Shaping an antibody against the surface of DIR1

How does an antibody grip a small helical protein whose surface mixes oily side chains with amides and charges? Covering nonpolar groups releases water, but any polar group buried along the way needs a new partner. Here the surface belongs to DIR1, a putative lipid-transfer protein from Arabidopsis thaliana. Every structure is predicted, and every verdict on binding is inferred from those models, not measured.

The target sequence is: AIDLCGMSQDELNECKPAVSKENPTSPSQPCCTALQHADFACLCGYKNSPWLGSFGVDPELASALPKQCGLANAPTC

The starting antibody Fv is: VH: QVQLQESGPGLVKPSQTLSLTCSFSGFSASDSLFVGGWIRQPSGKGLEWLAHIDGDDDKHYNPSLKSRLTISKDTSKNQVSLKITSVTAADTAVYFCAHLDVEHGAFAYWGQGTLVTVSS VL: DIQMTQSTSSLSASVGDRVTITCRASQSIELFLNWYQQKPGKAVKLLIYYASKLASGVPSRFSGSGSGTDYTLTISSLQQEDFATYFCQQDRTVELTFGQGTKLEIK

Predicted structure:
């Protein structure tokens, strides 16, 4: 299984609809649960990666996701 | 376990179209996190990126070769293909396919390469 | 287009040596730099990603460092299996480029 910044491939796929460039949705509860163990400093390092576009990820929605999940004191990039 | 295997013609005559296919196992080309790409290496020379295609079917090409390259994927066969038109001897190389590993954000999985020789 | 330069095309060393291989980008690539190892007849192997992070299954004698335009791959104690060609590659942009490679040979 993929483990990016503390998140498995299944967990990343669960969150993708909430950060998608096209037709984004509110984050699911499984996505928000997964974010509780994510390494946000690690995720911030990928903010400028060209691979975000290849994954269909909107970097602004990704940066806002912890707040949408109500995670207190989540760092901003 | 992710594995990649290139398939190609071995020998192509100048001015013809070179067609290459990469078969993936252990990861699905239909996955939204999929990225597959092609890199080549002329004998005794360095690596040259050619193209890559992602899960949303967005395509990116080496700008010096873009007019001659077409990348595509066939999700039902779990394959990525590359075509190079109007080949010359400069296109003689070993051609590798590669798969991006999301964990690394880099091409962590490569095929063994297939040699293509352009000769009359 | 970001050009990657490895100023040394070949390097001779002995088992046990500390070896450094350098890579320079034509503009800042902000740590979006990977290192690969190539041996004849073998699949290319990712060693280092994001300038300094060690890829899965890669021995700890390999390390990466650098910032901006200047990056270094270090092998702290060279082993027989480390004789290979090493390439840097930037992925700061979607138009990927590689260095020309540094061949590490037995002295």
């Amino acid at each position: 299984a993929i483990d990016l910044c503390g998140m498995s491939q299944d967990e990343l796929n669960e969150c993708k609809p909430a950060v998608s460039k096209e037709n984004p949705t509110s984050p699911s509860q499984p996505c928000c649960t997964a974010l509780q163990h994510a390494d946000f400093a690690c995720l911030c390092g990928y903010k400028n990666s060209p691979w975000l576009g290849s994954f269909g990820v909107d970097p602004e929605l990704a940066s806002a996701l912890p707040k949408q999940c109500g995670l207190a004191n989540a760092p901003t990039c | 376990q992710v594995q990649l295997q290139e398939s190609g013609p071995g020998l192509v005559k100048p001015s013809q179209t070179l067609s290459l296919t990469c078969s993936f196992s252990g990861f699905s080309a239909s996955d939204s996190l999929f990225v597959g790409g092609w890199i080549r290496q002329p004998s005794g020379k360095g690596l040259e990126w050619l193209a890559h295609i992602d899960g949303d079917d967005d395509k990116h090409y080496n700008p010096s070769l873009k007019s001659r390259l077409t990348i595509s994927k066939d999700t039902s066969k779990n394959q990525v293909s590359l075509k190079i038109t109007s080949v010359t001897a400069a296109d003689t190389a070993v051609y590798f396919c590669a798969h991006l590993d999301v964990e690394h954000g880099a091409f962590a999985y490569w095929g063994q390469g297939t040699l293509v020789t352009v000769s009359s | 287009d970001i050009q990657m330069t490895q100023s040394t095309s070949s390097l001779s060393a002995s088992v046990g040596d500390r070896v450094t291989i350098t890579c320079r980008a034509s503009q800042s690539i902000e740590l979006f730099l990977n290192w690969y190892q190539q041996k004849p007849g073998k699949a290319v192997k990712l060693l280092i990603y994001y300038a300094s992070k060690l890829a899965s299954g890669v021995p700890s004698r390999f390390s990466g460092s650098g910032s901006g335009t200047d990056y270094t791959l270090t092998i702290s104690s060279l082993q027989q299996e480390d004789f290979a060609t090493y390439f840097c590659q930037q992925d700061r942009t979607v138009e990927l480029t590689f260095g020309q490679g540094t061949k590490l040979e037995i002295k």

Numbering runs sequentially along each chain, without an antibody scheme. Antibody residues carry VH or VL, and unlabelled residues belong to DIR1. A script chooses the mutations and applies them to the working design, the best so far.

We begin with VH L33N and VL V94I. The leucine, in CDR-H1, lies against Leu12, Asn13 and Phe55, while the valine, in CDR-L3, grazes Pro50. The pair is predicted to be neutral, so the starting design stays. The asparagine hydrogen-bonds to Asn13 and Lys16, and the isoleucine meets Pro50 and Trp51. But VH Ser32 loses its own bonds to Asn13 and Lys16, so the polar gain may simply be a swap.

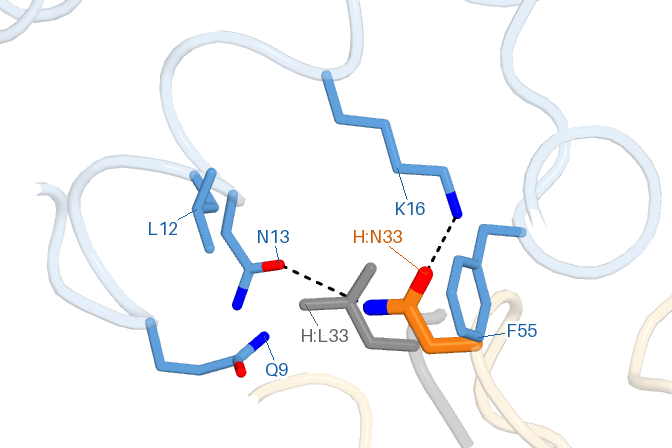
VH L33N, with the old side chain gray, the new one orange, and target residues including Asn13, Lys16 and Phe55 blue. Only one of the repeated predictions is pictured each time, with dashes for its possible hydrogen bonds; the description keeps to bonds found in a majority of the models.

Next come VH D31N, VH V35W and VL F32Q. The aspartate hydrogen-bonds to Gln9, the valine touches Phe55, and the phenylalanine, in CDR-L1, covers Asn48 and Ser49. This mutant is predicted to bind worse and is dropped. Its placement on DIR1 is too uncertain to read contacts from, so crowding by the tryptophan is only a guess.

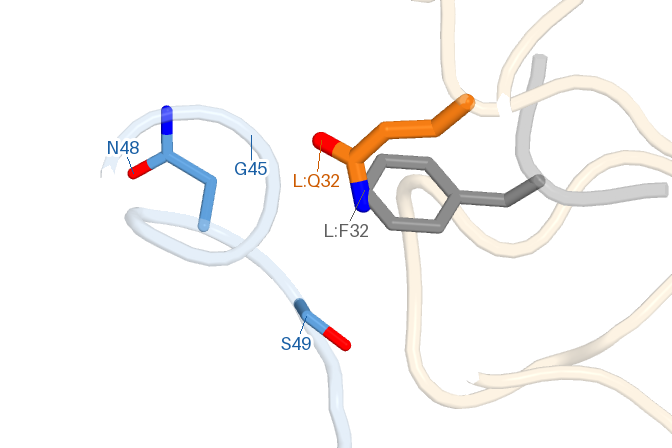
VL F32Q beside Gly45, Asn48 and Ser49.

Now take VH G105I with VL V94L. The glycine, in CDR-H3, offers Trp51 a backbone hydrogen bond, and the valine only brushes Pro50. The result is computed to be favorable, and this becomes the working design. The backbone bond goes, but the isoleucine reaches Leu4, Tyr46 and Trp51, and the leucine rests on Pro50 and Trp51. Together they probably bury more of this nonpolar patch, though we cannot divide the credit.

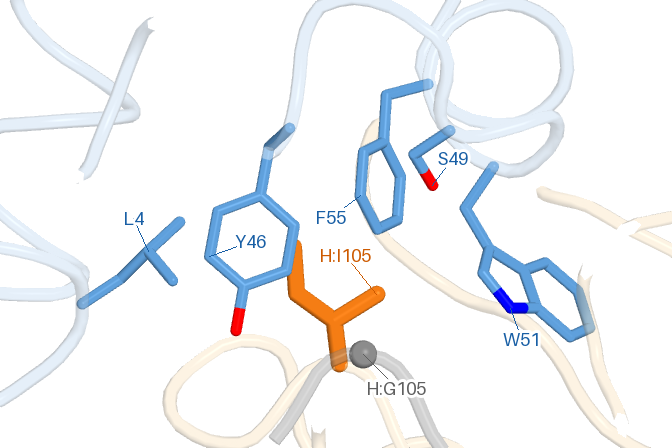
VH G105I among Leu4, Tyr46, Trp51 and Phe55.

On that background we try VH L33F and VH I105L. The leucine currently touches Asn13 and Phe55, and the isoleucine touches Leu4, Tyr46 and Trp51. The mutant is predicted to bind better, and both mutations are kept. VH Phe33 spans Leu12, Asn13, Lys16 and Phe55, while VH Leu105 adds Phe55 to its predecessor's partners. A broad ring and a differently branched chain plausibly fit more closely around Phe55.

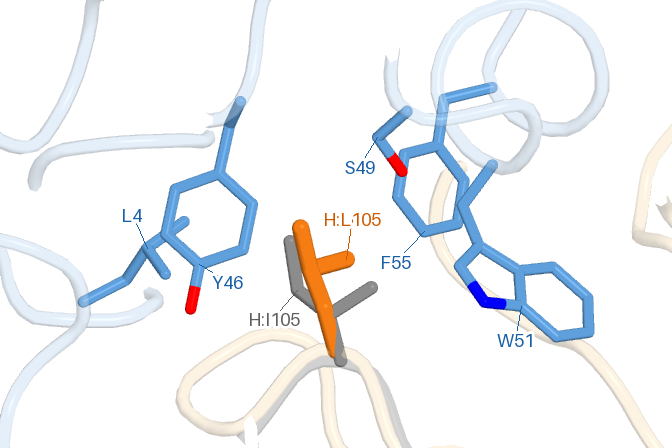
VH I105L with Leu4, Tyr46, Trp51 and Phe55.

Consider VH H60Y, VL K53R and VL T93S. The histidine has no settled partner, the lysine in CDR-L2 skims Cys42 and Tyr46, and the threonine skims Pro50. The set is predicted to be slightly beneficial, and all three join the working design. The arginine lies against Cys42 and Tyr46 and hydrogen-bonds to the latter, while the other new residues remain marginal. Its flat guanidinium group may explain the gain, but it is not tested alone.

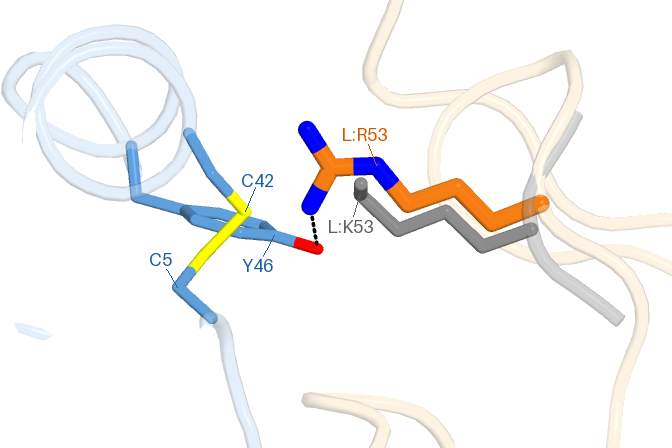
VL K53R near Cys5, Cys42 and Tyr46.

The next mutant combines VH D31N, VH E103K and VL F32L. The aspartate now just grazes Gln9. The glutamate touches Ile2, Asp3, Ser8 and Gln9, bonding to the Gln9 backbone, and the phenylalanine covers Tyr46, Asn48 and Ser49. Predicted binding is about the same, so nothing is kept. The lysine retains only Asp3 and the leucine only Tyr46. Replacing a negative charge beside Asp3 should relieve repulsion, but the lost contacts may cancel that benefit.

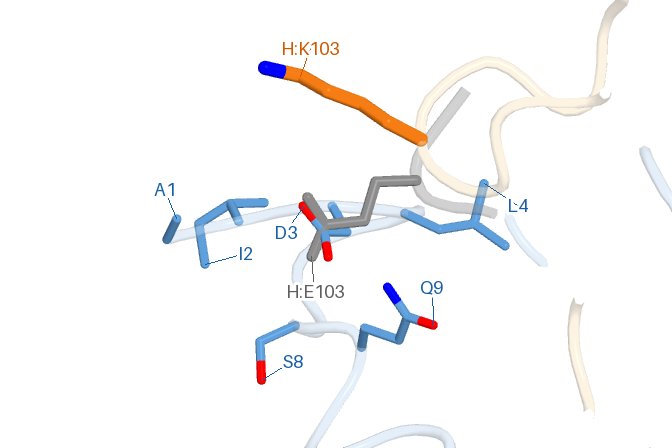
VH E103K with Ile2, Asp3, Ser8 and Gln9.

What about VL E30G, Y50H and R53M? The glutamate brushes Asn48, the tyrosine contacts Tyr46 and bonds to the Gly45 backbone, and the arginine holds Cys42 and Tyr46. The combination is computed to be probably unfavorable, and we leave it. The histidine keeps only Tyr46, and neither glycine nor methionine finds a lasting partner. Losing hydrogen bonds along this target helix is a plausible cost.

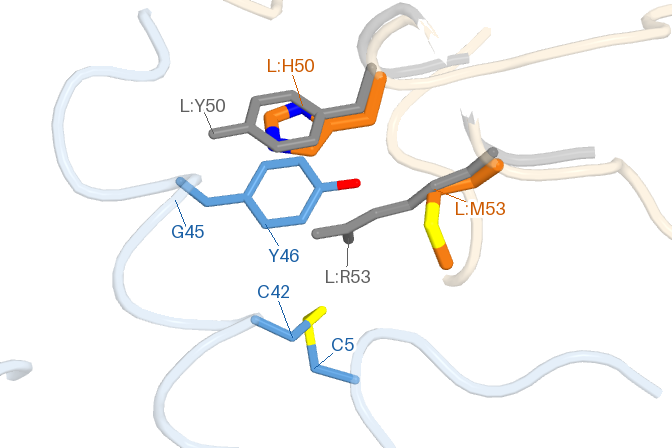
VL Y50H and R53M beside Cys42, Gly45 and Tyr46.

We turn to VH F33V, VH Y60L and VL S56I. The phenylalanine bridges Leu12, Asn13, Lys16 and Phe55, the tyrosine skims Ser54, and the serine sits against Ile2. This mutant is predicted to bind far worse and is discarded. The valine reaches only Phe55, the leucine has no stable contact, and the isoleucine hardly meets Ile2. Valine seems too short to bridge the two helices, although the other mutations may contribute.

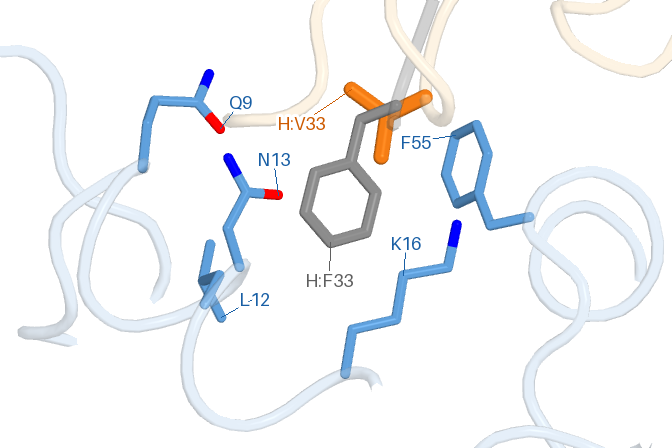
VH F33V facing Leu12, Asn13, Lys16 and Phe55.

VL F32T and D91V replace the ring over Tyr46, Asn48 and Ser49 and a CDR-L3 aspartate that touches and hydrogen-bonds to Trp51. They are predicted to be deleterious, so the working design stands. The threonine loses hold of the target, and the valine offers Trp51 only a backbone bond. The likely costs are an uncovered loop and the loss of a carboxylate suited to the indole NH.

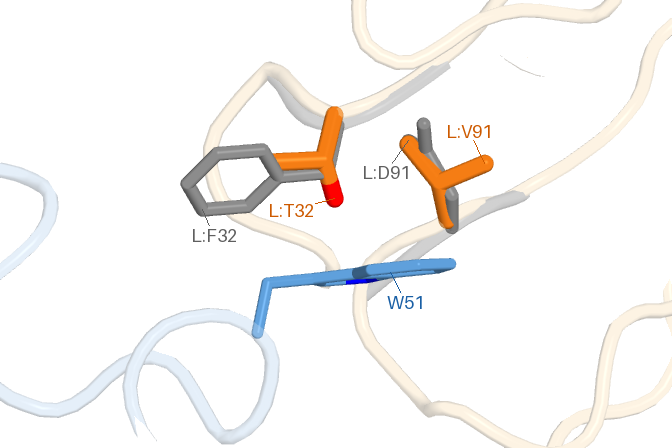
VL F32T and D91V with Trp51, the old binder overlaid on the new pose.

In VH H104M with VL S56W, both original residues lean on Ile2, near the target's amino terminus. The pair is computed to be unfavorable and is set aside. The tryptophan still meets Ile2, but the methionine leaves it and merely grazes Tyr46, and VH Glu103 loses Ile2 too. Greasier side chains apparently do not ensure a closer fit at this edge.

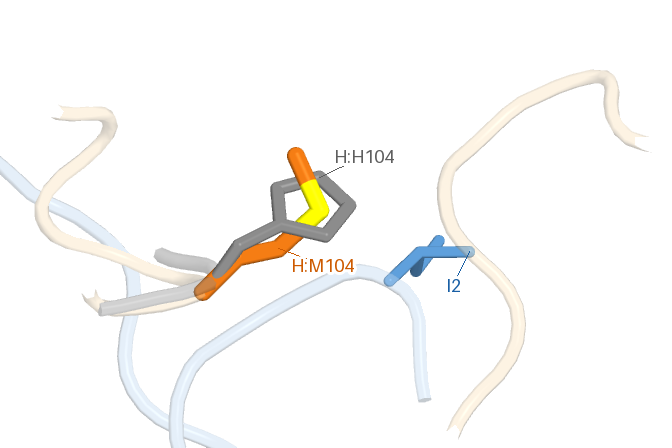
VH H104M shown with Ile2.

Nearby are VL A55Y and S56I. The alanine has no regular contact, and the serine touches Ile2. Binding is predicted to be worse, and neither is retained. The tyrosine only brushes Ile2, while the isoleucine preserves the serine's contact. Elsewhere VH Val102 loses Leu12 and VL Arg92 loses its bond to the Asn48 backbone, but other bonds form, so the contacts give no clear explanation.

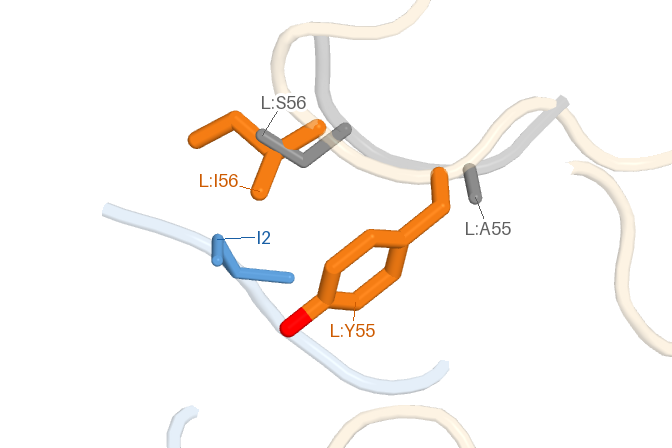
VL S56I and A55Y shown with Ile2.

Now we try VH S32Y, VH D56Y and VL F32H. The serine hydrogen-bonds to Asn13 and, through its backbone, to Lys16. The aspartate skims Ser54, and the phenylalanine covers Tyr46, Asn48 and Ser49. The mutant is predicted to be strongly deleterious and is rejected. VH Tyr32 contacts Asn13, Lys16 and Pro17, VH Tyr56 bonds to Lys16 and touches Phe55, and the histidine shifts to Pro50. Meanwhile VH Val102 loses Gln9, Leu12 and Phe55, suggesting that bulk at the rim displaces central packing.

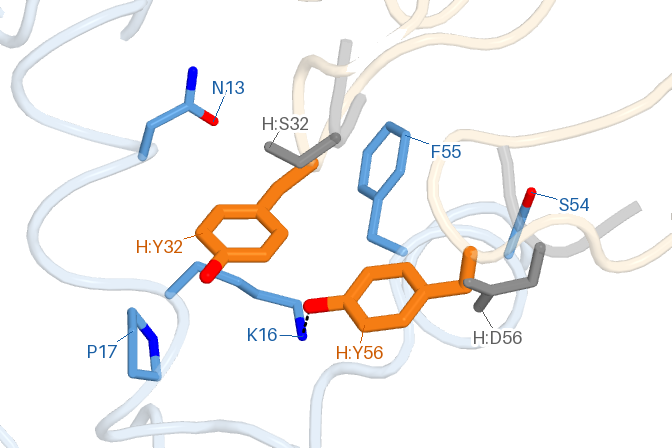
VH S32Y and D56Y with Asn13, Lys16, Pro17 and Phe55.

VH H104F and VL L96M change a histidine on Ile2 and a leucine on Trp51. The antibody is predicted to bind worse, so both are dropped. The methionine keeps Trp51, but the phenylalanine leaves Ile2 for a glancing contact with Tyr46. VH Glu103 also loses Ile2, Ser8 and its bond to Gln9, which may reflect a shift in CDR-H3.

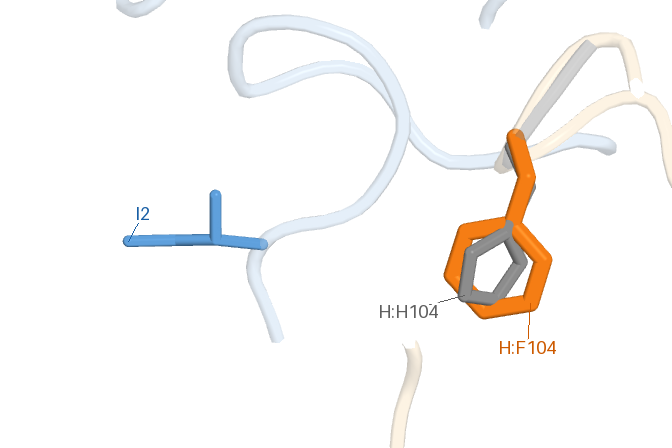
VH H104F shown with Ile2.

Another mutant carries VH H104W, VL R53W and VL L94I. The histidine touches Ile2, the arginine Cys42 and Tyr46, and the leucine Pro50 and Trp51. It is computed to be unfavorable and goes no further. VH Trp104 and VL Ile94 keep those partners, but VL Trp53 finds none. Loss of the arginine's contacts may matter, as may the reduced packing by VH Val102 and VH Glu103.

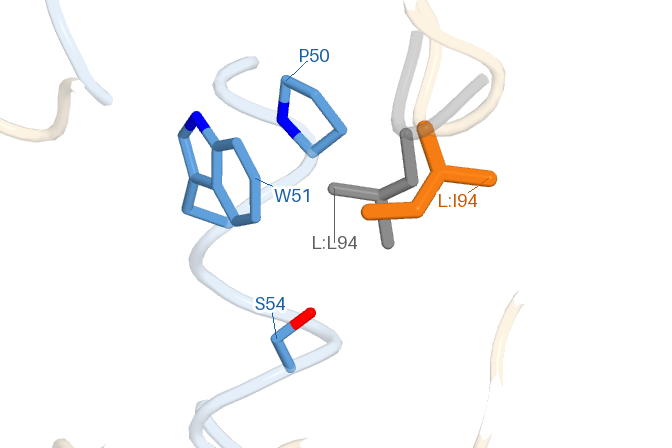
VL L94I beside Pro50, Trp51 and Ser54.

Take VH F33Y, E103L and F107I. VH Phe33 spans Leu12, Asn13, Lys16 and Phe55, the glutamate lies along Ile2, Asp3, Ser8 and Gln9, and VH Phe107 touches Trp51. The predicted effect is neutral, leaving the working design unchanged. The tyrosine adds a bond to the Leu12 backbone and the leucine removes the charge beside Asp3, but the isoleucine falls short of Trp51. Gains and losses may balance.

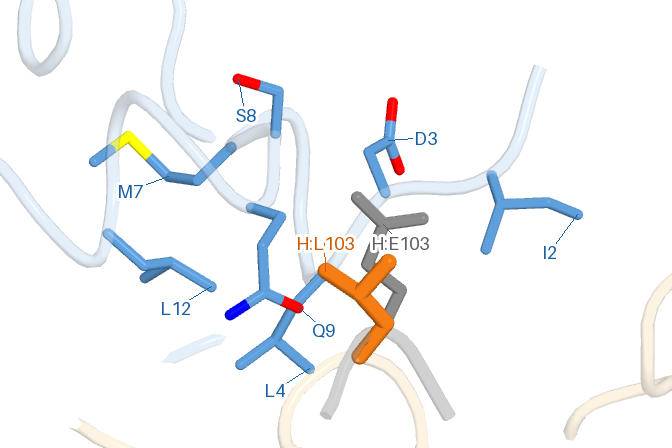
VH E103L with Ile2, Asp3, Ser8 and Gln9.

VH H52W and VL L94M both alter neighbors of Trp51, with the leucine also touching Pro50. This mutant is predicted to bind about as well and is not adopted. Each replacement keeps the same partners, suggesting that these positions have room for other shapes without gaining much from them.

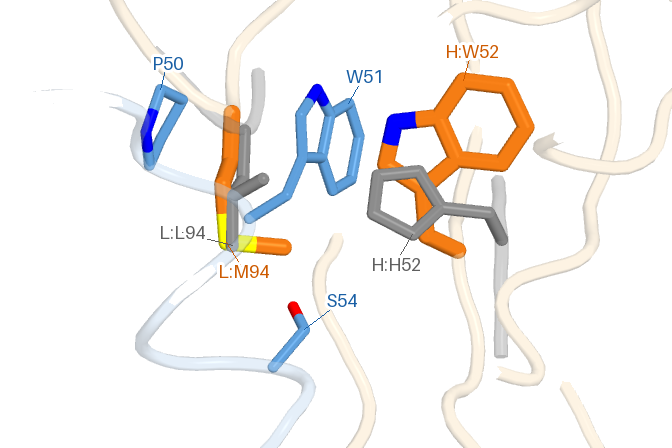
VL L94M and VH H52W around Pro50, Trp51 and Ser54.

Next we combine VH V102L, VH E103K and VL F32L. The valine touches Gln9, Leu12 and Phe55, the glutamate sits close to Asp3, and the phenylalanine covers Tyr46, Asn48 and Ser49. The set is predicted to be beneficial and becomes the working design. VH Leu102 extends to Leu4, the lysine pairs backbone to backbone with Asp3, and VL Leu32 holds Tyr46 and Ser49. VH His104 releases Ile2, and VL Arg53 releases Tyr46. Because the latter two mutations were neutral alongside VH D31N, fuller packing by VH Leu102 is the likely difference, perhaps in cooperation with them.

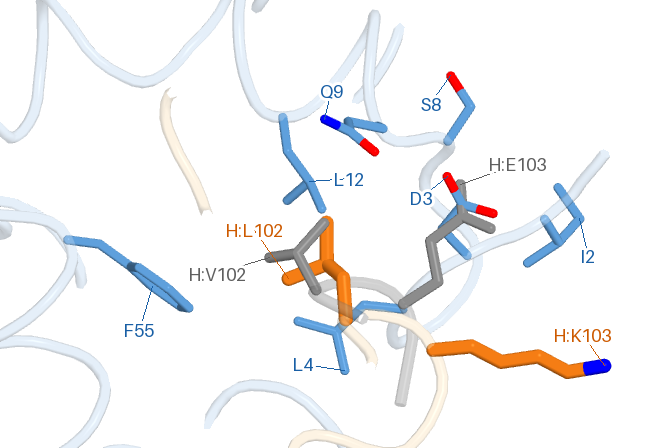
VH E103K and V102L with Asp3, Leu4, Gln9, Leu12 and Phe55.

Then come VH D31N, VH G36V and VL L31K. The aspartate hydrogen-bonds to Gln9, while the other two have no consistent target contact. The mutations are predicted to be neutral and are not kept. Asparagine preserves the bond and the others still find no partner, so Gln9 seems to accept an amide as readily as a carboxylate.

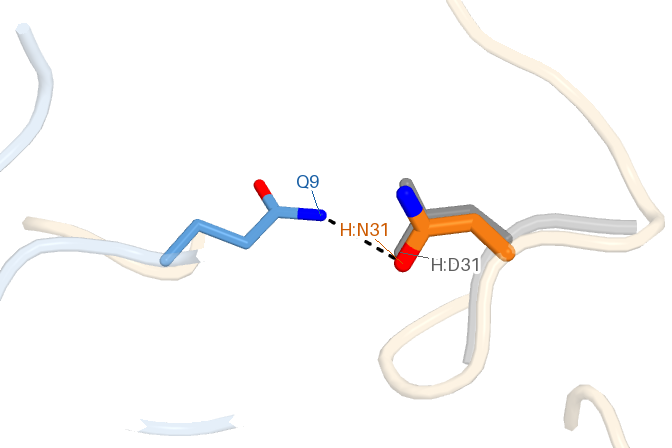
VH D31N beside Gln9.

The best design overall therefore carries VH L33F, H60Y, V102L, E103K and G105L, with VL F32L, K53R, T93S and V94L. It is predicted to bind far better than the start, and its interface is modelled with confidence.

Its sequence is: VH: QVQLQESGPGLVKPSQTLSLTCSFSGFSASDSFFVGGWIRQPSGKGLEWLAHIDGDDDKYYNPSLKSRLTISKDTSKNQVSLKITSVTAADTAVYFCAHLDLKHLAFAYWGQGTLVTVSS VL: DIQMTQSTSSLSASVGDRVTITCRASQSIELLLNWYQQKPGKAVKLLIYYASRLASGVPSRFSGSGSGTDYTLTISSLQQEDFATYFCQQDRSLELTFGQGTKLEIK

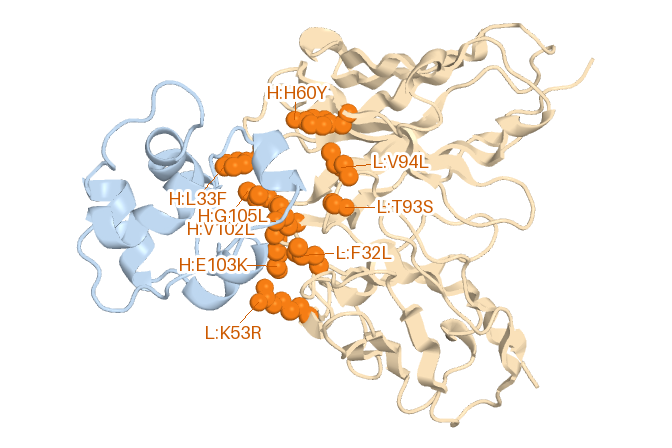
The whole final complex, with DIR1 pale blue, the antibody pale orange, and side chains that differ from the start as orange spheres.

So what does DIR1 want from a binder? The predictions favor close nonpolar packing around Trp51 and Phe55, extending to Leu4, Leu12 and Tyr46. That means an aromatic ring at VH 33 and leucines at VH 102 and VH 105, supported by VH Leu100, VH Phe107, VL Leu96 and a leucine or methionine at VL 94 beside Pro50. They also favor keeping compact polar partners: VL Asp91 for Trp51, VH Ser32 for Asn13 and Lys16, and aspartate or asparagine at VH 31 for Gln9. Lysine at VH 103 suits Asp3 chemically, though it shows no predicted gain without VH Leu102.

The models argue against shrinking VH 33 to valine, placing polar residues at VL 32, crowding the rim near Lys16 with tyrosines, or putting large hydrophobic residues at VH 104, VL 53 and VL 56. These warnings all come from combined mutations, so they are tendencies. In these predictions, added bulk helps mainly where it reaches the hydrophobic center and leaves the existing packing in place.